Substitutions in a minibinder against rubrerythrin

A phenylalanine on one of the target's helices, surrounded by nonpolar binder side chains, is the landmark of this site. The target is a rubrerythrin diiron-binding domain-containing protein from Eubacteriales, and the binder is an 88-residue helical miniprotein.

Target: MDALNYLYLALEDKIANQSFYNHFSVRITNPVVREFFTRLRDEEMAHISALQKEIIAIEAKPFPVNIISPKFKV

Starting binder: DDDEAERLVDAYDARFRRIIRRMAREADDEESVRRFARRLRALFFALGDEIARLAEEGGDDDADDVLFEFREHAARRPSMAFVRRLEQ

Backbone model:
Amino acid sequence: MDALNYLYLALEDKIANQSFYNHFSVRITNPVVREFFTRLRDEEMAHISALQKEIIAIEAKPFPVNIISPKFKV
Amino acid sequence: DDDEAERLVDAYDARFRRIIRRMAREADDEESVRRFARRLRALFFALGDEIARLAEEGGDDDADDVLFEFREHAARRPSMAFVRRLEQ
């Protein structure tokens, strides 16, 4: 598994994490813990964006090829 | 304390962002990807332990349920399963 594929895997897991935090935030009666889950839920959107940024940066890297082609495949 | 929750989430966010940026820049083989993934797993489980600690300190009996549900959720995440064999 390379870095790109792992980051895609982590991206999908962050979506699941957001749902988990939201579900758990409505079950918890302790207000400090509930606030923590609420903040975590909101932070997962920022983590999704951060993962997408790193994925885009990897995908934008130039190809190490000896022959330059304007089209690799149609 | 509301400030404690904010500090914990901010620290988690900063560590997460640093690890994924370093993975994207520095990981060049499967073992290096696995090393960064272990760091992310460790960060995530530390977050779960902190959640359980906060629940226990508040005098709430939810602490065991929180930790159990968090670990069950984590076990279902493919990114965590990738490094699971080193969990011993």

That landmark is target Phe36. Below, residues belong to the binder unless marked as the target's, and the parent is the best design so far. All structures and binding effects are computed, and would take experiments to confirm.

1. What do Asp28Pro, in a loop, and Phe44Leu, in helix 2, do together? Result: They are predicted to weaken binding greatly. Asp28 has no steady target contact, while Phe44 rests against target Asn17. The variant cannot be placed reliably, and either substitution could be responsible.

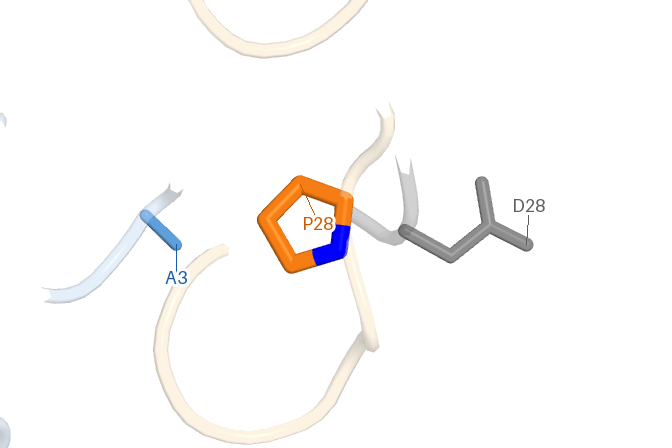
Asp28Pro near target Ala3, with the old side chain gray, the new one orange and target residues blue. Only one of the repeated predictions is pictured each time, with dashes for its possible hydrogen bonds; the text counts only contacts that most of the models share.

2. What if Phe44Leu accompanies Ala55Ile, also in helix 2? Result: Predicted binding is essentially unchanged, so the parent stays. Leu44 gives up target Asn17 and only grazes target Tyr21, while the larger Ile55 packs against target Val33. Leucine's acceptability here casts suspicion on Pro28 in round 1, although Ile55 could be compensating.

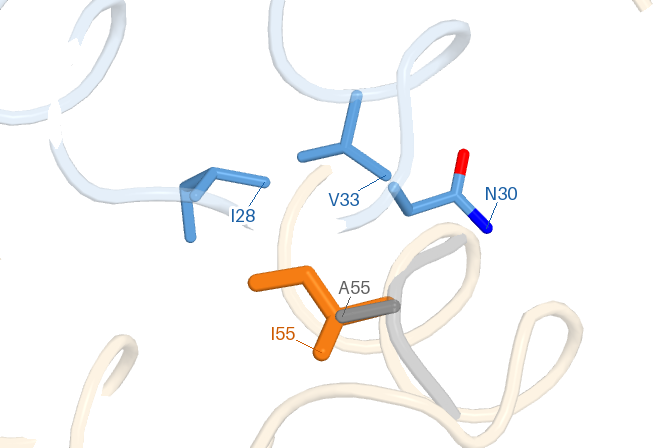
Ala55Ile with target Ile28, Asn30 and Val33.

3. How does Asp28Pro fare with Phe70His in helix 3 and Pro78Arg in helix 4? Result: The variant is a far poorer predicted binder. In the parent, Phe70 meets target Phe20 and Pro78 meets target Leu9. No dependable model of the new complex emerges, leaving the cause unresolved.

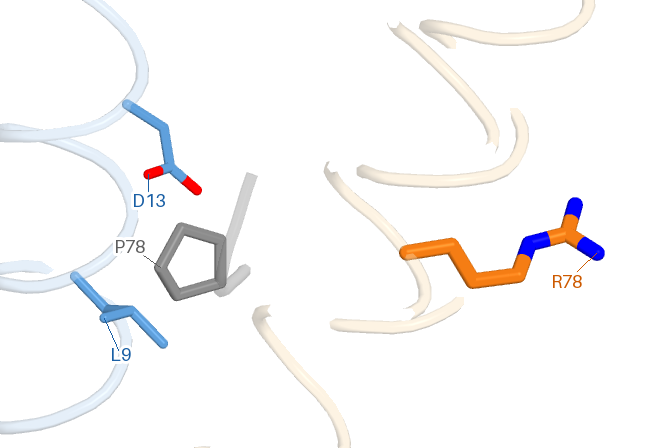
Pro78Arg with target Leu9 and Asp13.

4. What does Met23Ile do in helix 1? Result: It is predicted to weaken binding. Isoleucine keeps methionine's contacts with target Tyr6 and Leu7 and adds target Ala3. However, Ile20 loses target Leu7, and Ser79 loses a backbone hydrogen bond to target Tyr6. A branched side chain may fit less easily here than flexible methionine.

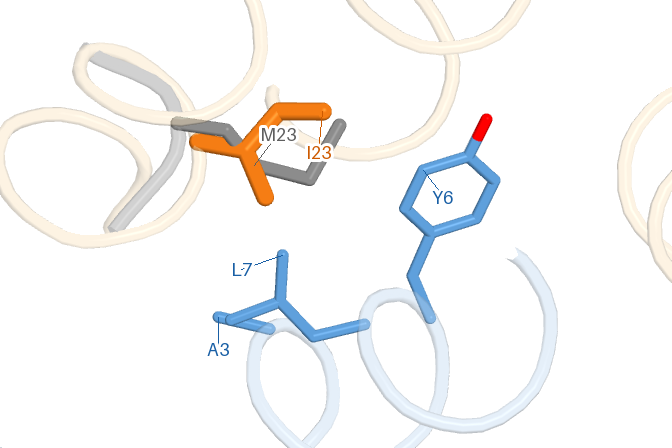
Met23Ile with target Ala3, Tyr6 and Leu7.

5. What follows from Arg77Asn, in the loop before helix 4, and Ser79Leu, within that helix? Result: The pair is predicted to destabilize the complex severely. Arg77 lies against target Asp13 and Ala16, and Ser79 hydrogen-bonds to the same aspartate. The variant has no reliable binding geometry, perhaps because this acid loses both a positive neighbor and a hydroxyl partner.

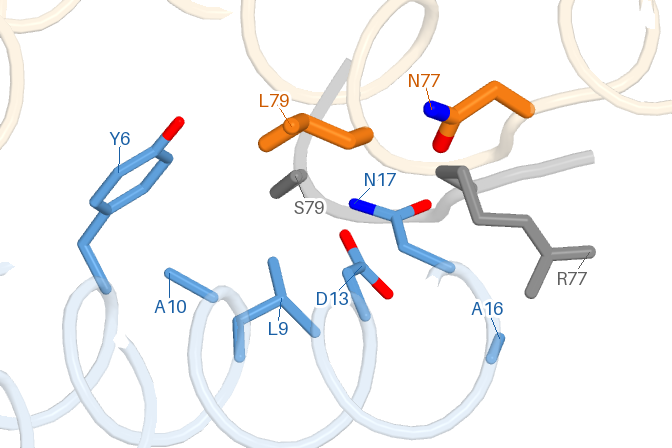
Ser79Leu and Arg77Asn with target Tyr6, Leu9, Asp13 and Ala16.

6. How do Val9Ile in helix 1 and His73Leu in helix 3 compare with the parent? Result: They give a much poorer predicted binder. Val9 nestles among target Phe36, Arg39, Leu40 and Glu43, and His73 hydrogen-bonds to target Asn17. Crowding or the loss of that bond could be responsible, but the variant's placement is too uncertain to tell.

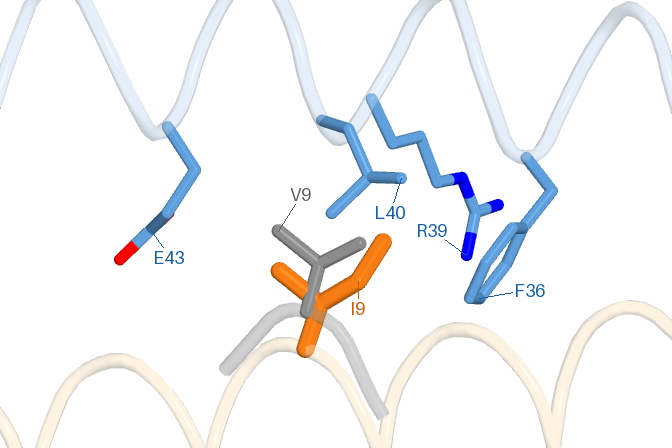
Val9Ile with target Phe36, Arg39, Leu40 and Glu43.

7. What about Leu47Ile in helix 2 with Glu69Ala in helix 3? Result: This is a better predicted binder and becomes the parent. Ile47 retains contact with target Phe36 and Leu40. Ala69 forfeits a salt bridge to target Arg27 but touches target Phe20 as well as Phe24. A small nonpolar residue may suit those rings, though neither substitution is tested alone.

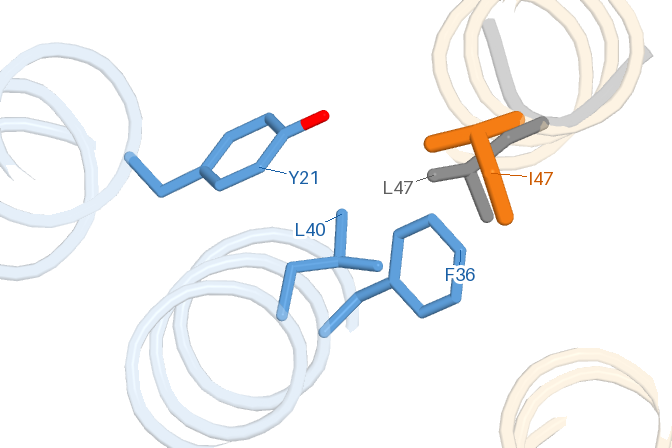
Leu47Ile with target Tyr21, Phe36 and Leu40.

8. What happens with Asp2Phe, at the amino terminus, and Ser79Met? Result: Binding is predicted to weaken sharply. Phe2 reaches target Glu35, and Met79 adds packing against target Ala10 and Asp13. Methionine keeps the backbone hydrogen bond to that aspartate but loses serine's side-chain bond, which extra packing may not replace.

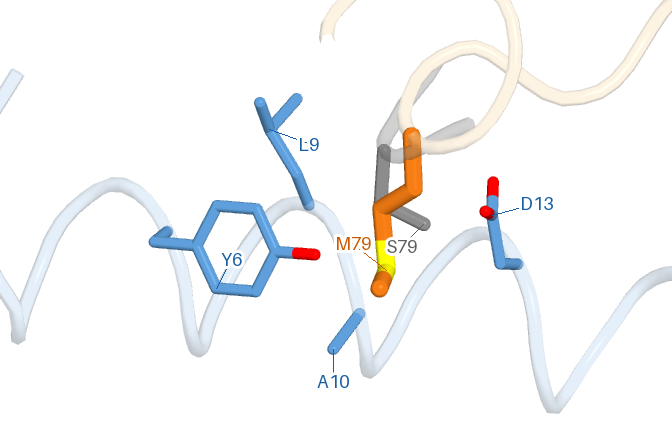
Ser79Met with target Tyr6, Leu9, Ala10 and Asp13.

9. What is the effect of Ile20Thr in helix 1 with Arg77Phe? Result: They are predicted to destabilize the complex greatly. Ile20 covers target Leu7, Ala50, Leu51 and Glu54, a mostly nonpolar patch that threonine probably suits less well. Phe77 also removes the charge beside target Asp13. With no trustworthy model, these explanations remain open.

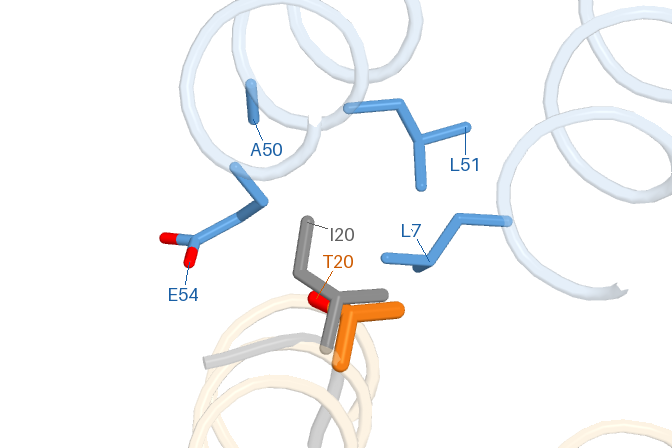
Ile20Thr with target Leu7, Ala50, Leu51 and Glu54.

10. How does Ser79Met behave alongside Arg17Ile in helix 1? Result: The variant is a far poorer predicted binder. Arg17 only brushes target Ala46 and Ala50 in the parent, and the new contacts cannot be modelled reliably. The substitution shared with round 8, Ser79Met, is the likelier cause.

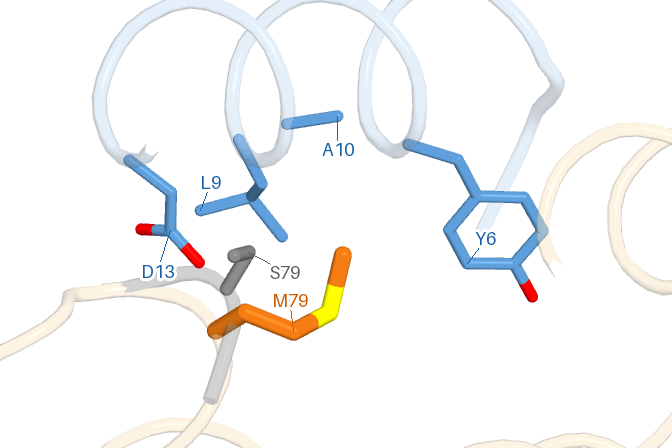
Ser79Met beside target Tyr6, Leu9, Ala10 and Asp13.

11. What does Ser79Leu do alone? Result: It is predicted to weaken binding drastically. Serine fits against target Tyr6 and Leu9 while bonding to target Asp13 through backbone and side chain. Leucine yields no convincing complex, suggesting that this position needs small size, a hydroxyl, or both.

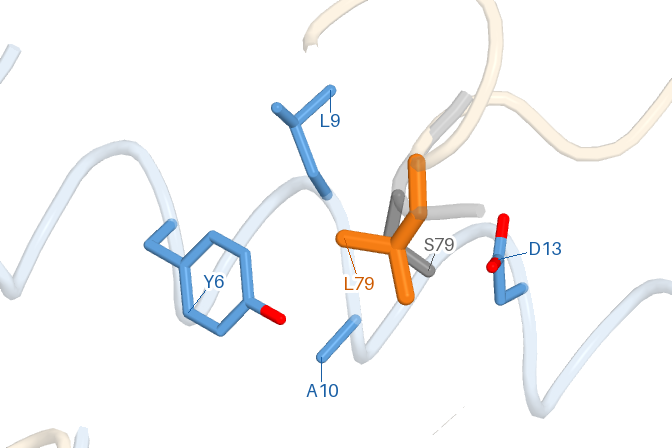
Ser79Leu with target Tyr6, Leu9, Ala10 and Asp13.

12. What comes of Glu30Lys, Val33Leu and Leu54Ile, all in helix 2? Result: Together they are predicted to destabilize the complex markedly. Lys30 loses glutamate's faint contact with target Met1. Leu33 keeps target Asp2 and Ala3 but loses target Tyr6, while Ile54 adds target Val33 to its contact with Phe36. Poorer packing around the tyrosine may contribute.

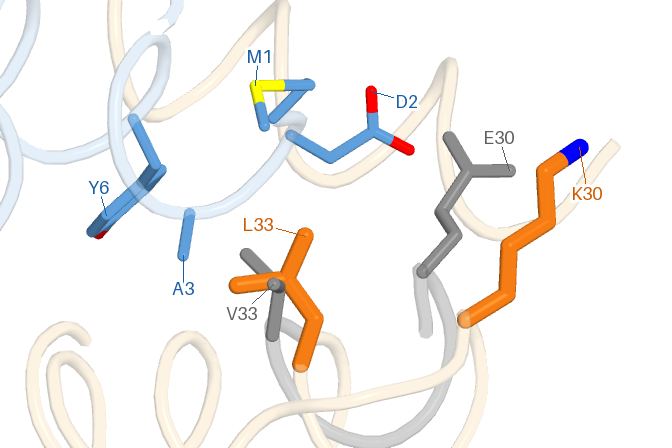
Val33Leu and Glu30Lys with target Met1, Asp2, Ala3 and Tyr6.

13. How do Ile51Asn in helix 2, His73Asp and Ser79Asp fare? Result: They make a much poorer predicted binder. Ile51 packs against target Phe36 and Phe37, rings that polar asparagine should suit badly. Asp73 replaces the partner of target Asn17, and Asp79 may repel target Asp13. No reliable structure is available to separate these effects.

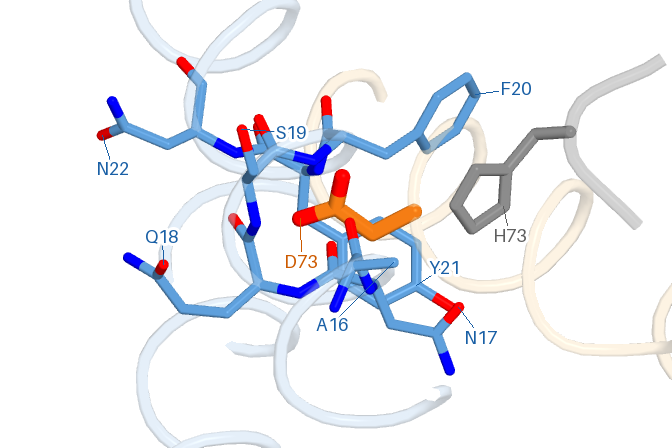
His73Asp with target Ala16, Asn17 and Phe20.

14. What does Pro78Arg do by itself? Result: It is predicted to weaken binding greatly. Both residues only skim target Glu12 and Asp13, and arginine loses a light touch on target Leu9. Arg77 also loses target Ala16, and Ile47 loses target Phe36. These changes hardly explain so large an effect; proline's rigid ring may shape the start of helix 4.

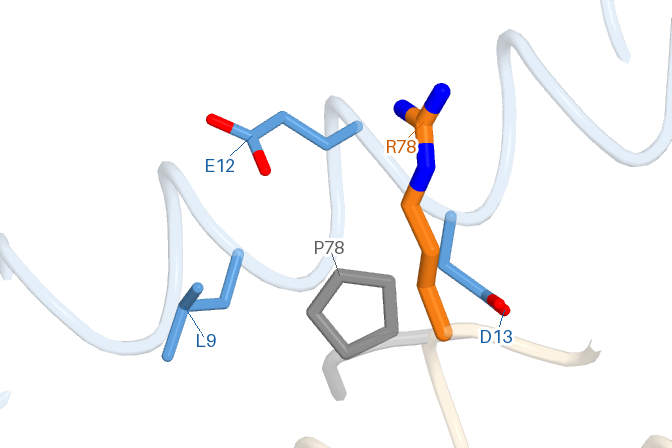
Pro78Arg with target Leu9, Glu12 and Asp13.

15. What about Asp60Val, in the loop after helix 2? Result: It is predicted to strengthen binding, giving a new parent. Aspartate hardly reaches target Asn30, whereas valine packs against target Asn30 and Val33. Putting a nonpolar side chain beside the target's valine plausibly explains the gain, despite Ile47 losing target Phe36.

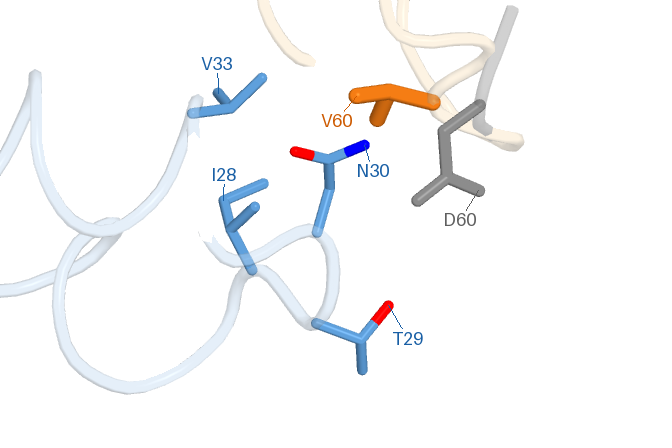
Asp60Val with target Ile28, Thr29, Asn30 and Val33.

16. What do Tyr12Asp and Ile20Val in helix 1 do with Arg77His? Result: They are predicted to destabilize the complex severely. Tyr12 hydrogen-bonds to target Lys14 and Glu44 and rests on target His47. All three replacements are shorter and may fall short of their partners, but the variant cannot be positioned with confidence.

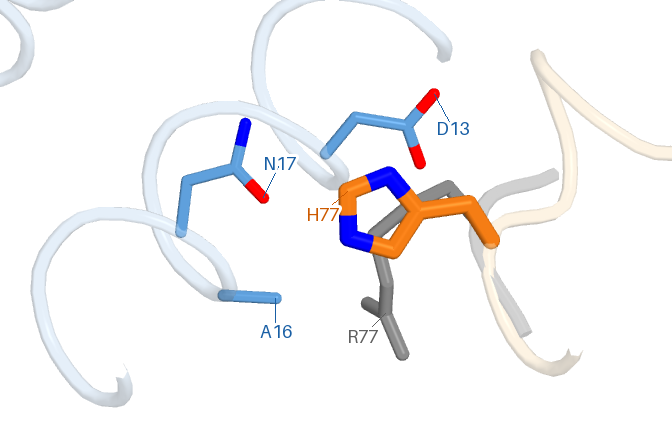
Arg77His with target Asp13, Ala16 and Asn17.

17. Does Asp1Met, at the amino terminus, matter? Result: Predicted binding is about the same, and the parent is kept. Aspartate has no steady contact, while methionine lies against target Glu35, Phe36 and Arg39 and makes a backbone hydrogen bond to the glutamate. Contacts from a probably mobile chain end may be worth little.

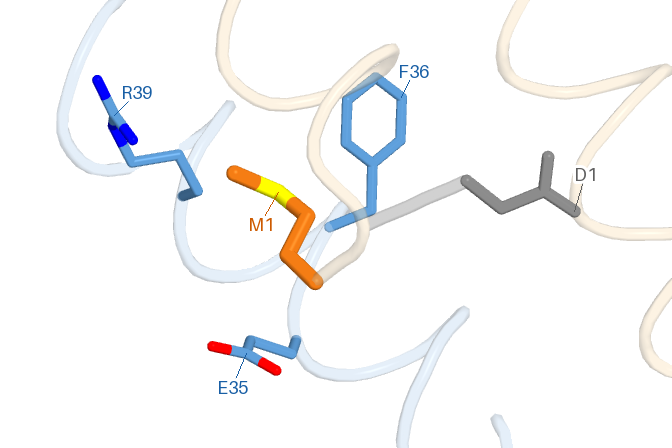
Asp1Met with target Glu35, Phe36 and Arg39.

18. What follows from Gly58Tyr in helix 2 with Val66Ile and Phe70His in helix 3? Result: The trio is predicted to stabilize the complex and is carried forward. Tyr58 trades a backbone hydrogen bond to target Asn30 for packing on target Val32. Ile66 keeps target Phe24 but loses Phe37. His70 retains target Phe20 and adds packing and a hydrogen bond with target Tyr21, as a polar ring can. The gain, which no single substitution can claim, comes despite lost salt bridges to target Arg39.

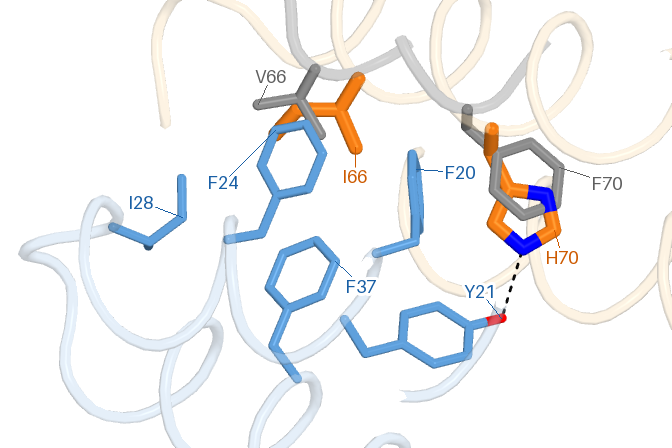
Val66Ile and Phe70His with target Phe20, Tyr21, Phe24 and Phe37.

19. How do Met23Tyr and Glu30Ile fare? Result: The variant is a far poorer predicted binder. Tyr23 keeps target Tyr6 but loses target Leu7, as does Ile20, echoing round 4. Ile30 cannot make glutamate's hydrogen bond to the backbone of target Met1. Either loss may contribute.

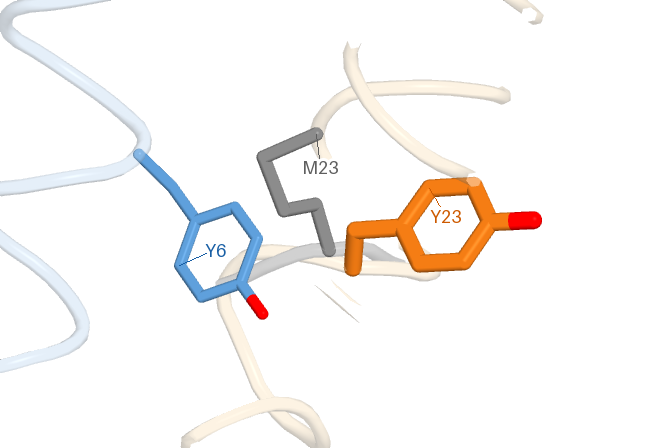
Met23Tyr with target Tyr6.

The best design comes from round 18 and is a far better predicted binder than the start. It carries Leu47Ile, Gly58Tyr, Asp60Val, Val66Ile, Glu69Ala and Phe70His.

Final binder: DDDEAERLVDAYDARFRRIIRRMAREADDEESVRRFARRLRALFFAIGDEIARLAEEYGVDDADDILFAHREHAARRPSMAFVRRLEQ

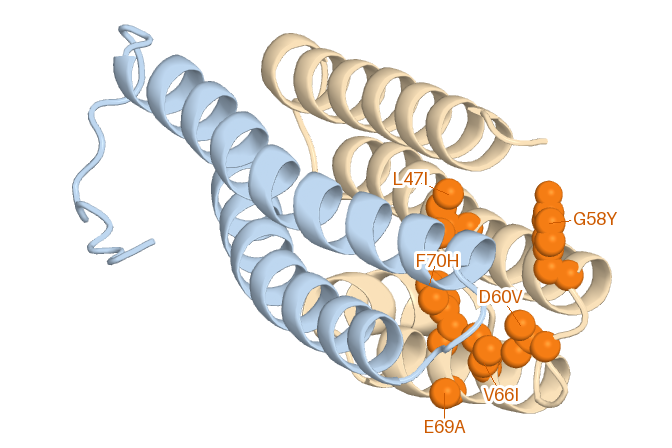
The final complex, with the target pale blue, the binder pale orange and side chains that differ from the start as orange spheres.

The predictions favor nonpolar side chains at 9, 47, 51 and 54 over target Phe36 and Leu40, with valine at 60 beside target Val33. Around target Tyr6 and Leu7, they favor keeping Ile20, flexible Met23 and Val33. Target Phe20, Tyr21 and Phe24 accept Ile66, small Ala69 and polar His70, although each arrives in combination.

Among polar contacts, the clearest predicted need is small, hydrogen-bonding Ser79 at target Asp13, preceded by Pro78. Tyr12, Glu30, His73 and Arg77 also look worth keeping, though none is changed alone. The predictions argue against bulky nonpolar residues at 79, arginine at 78, isoleucine at 23 and, less certainly, proline at 28 or polar residues at 20 and 51.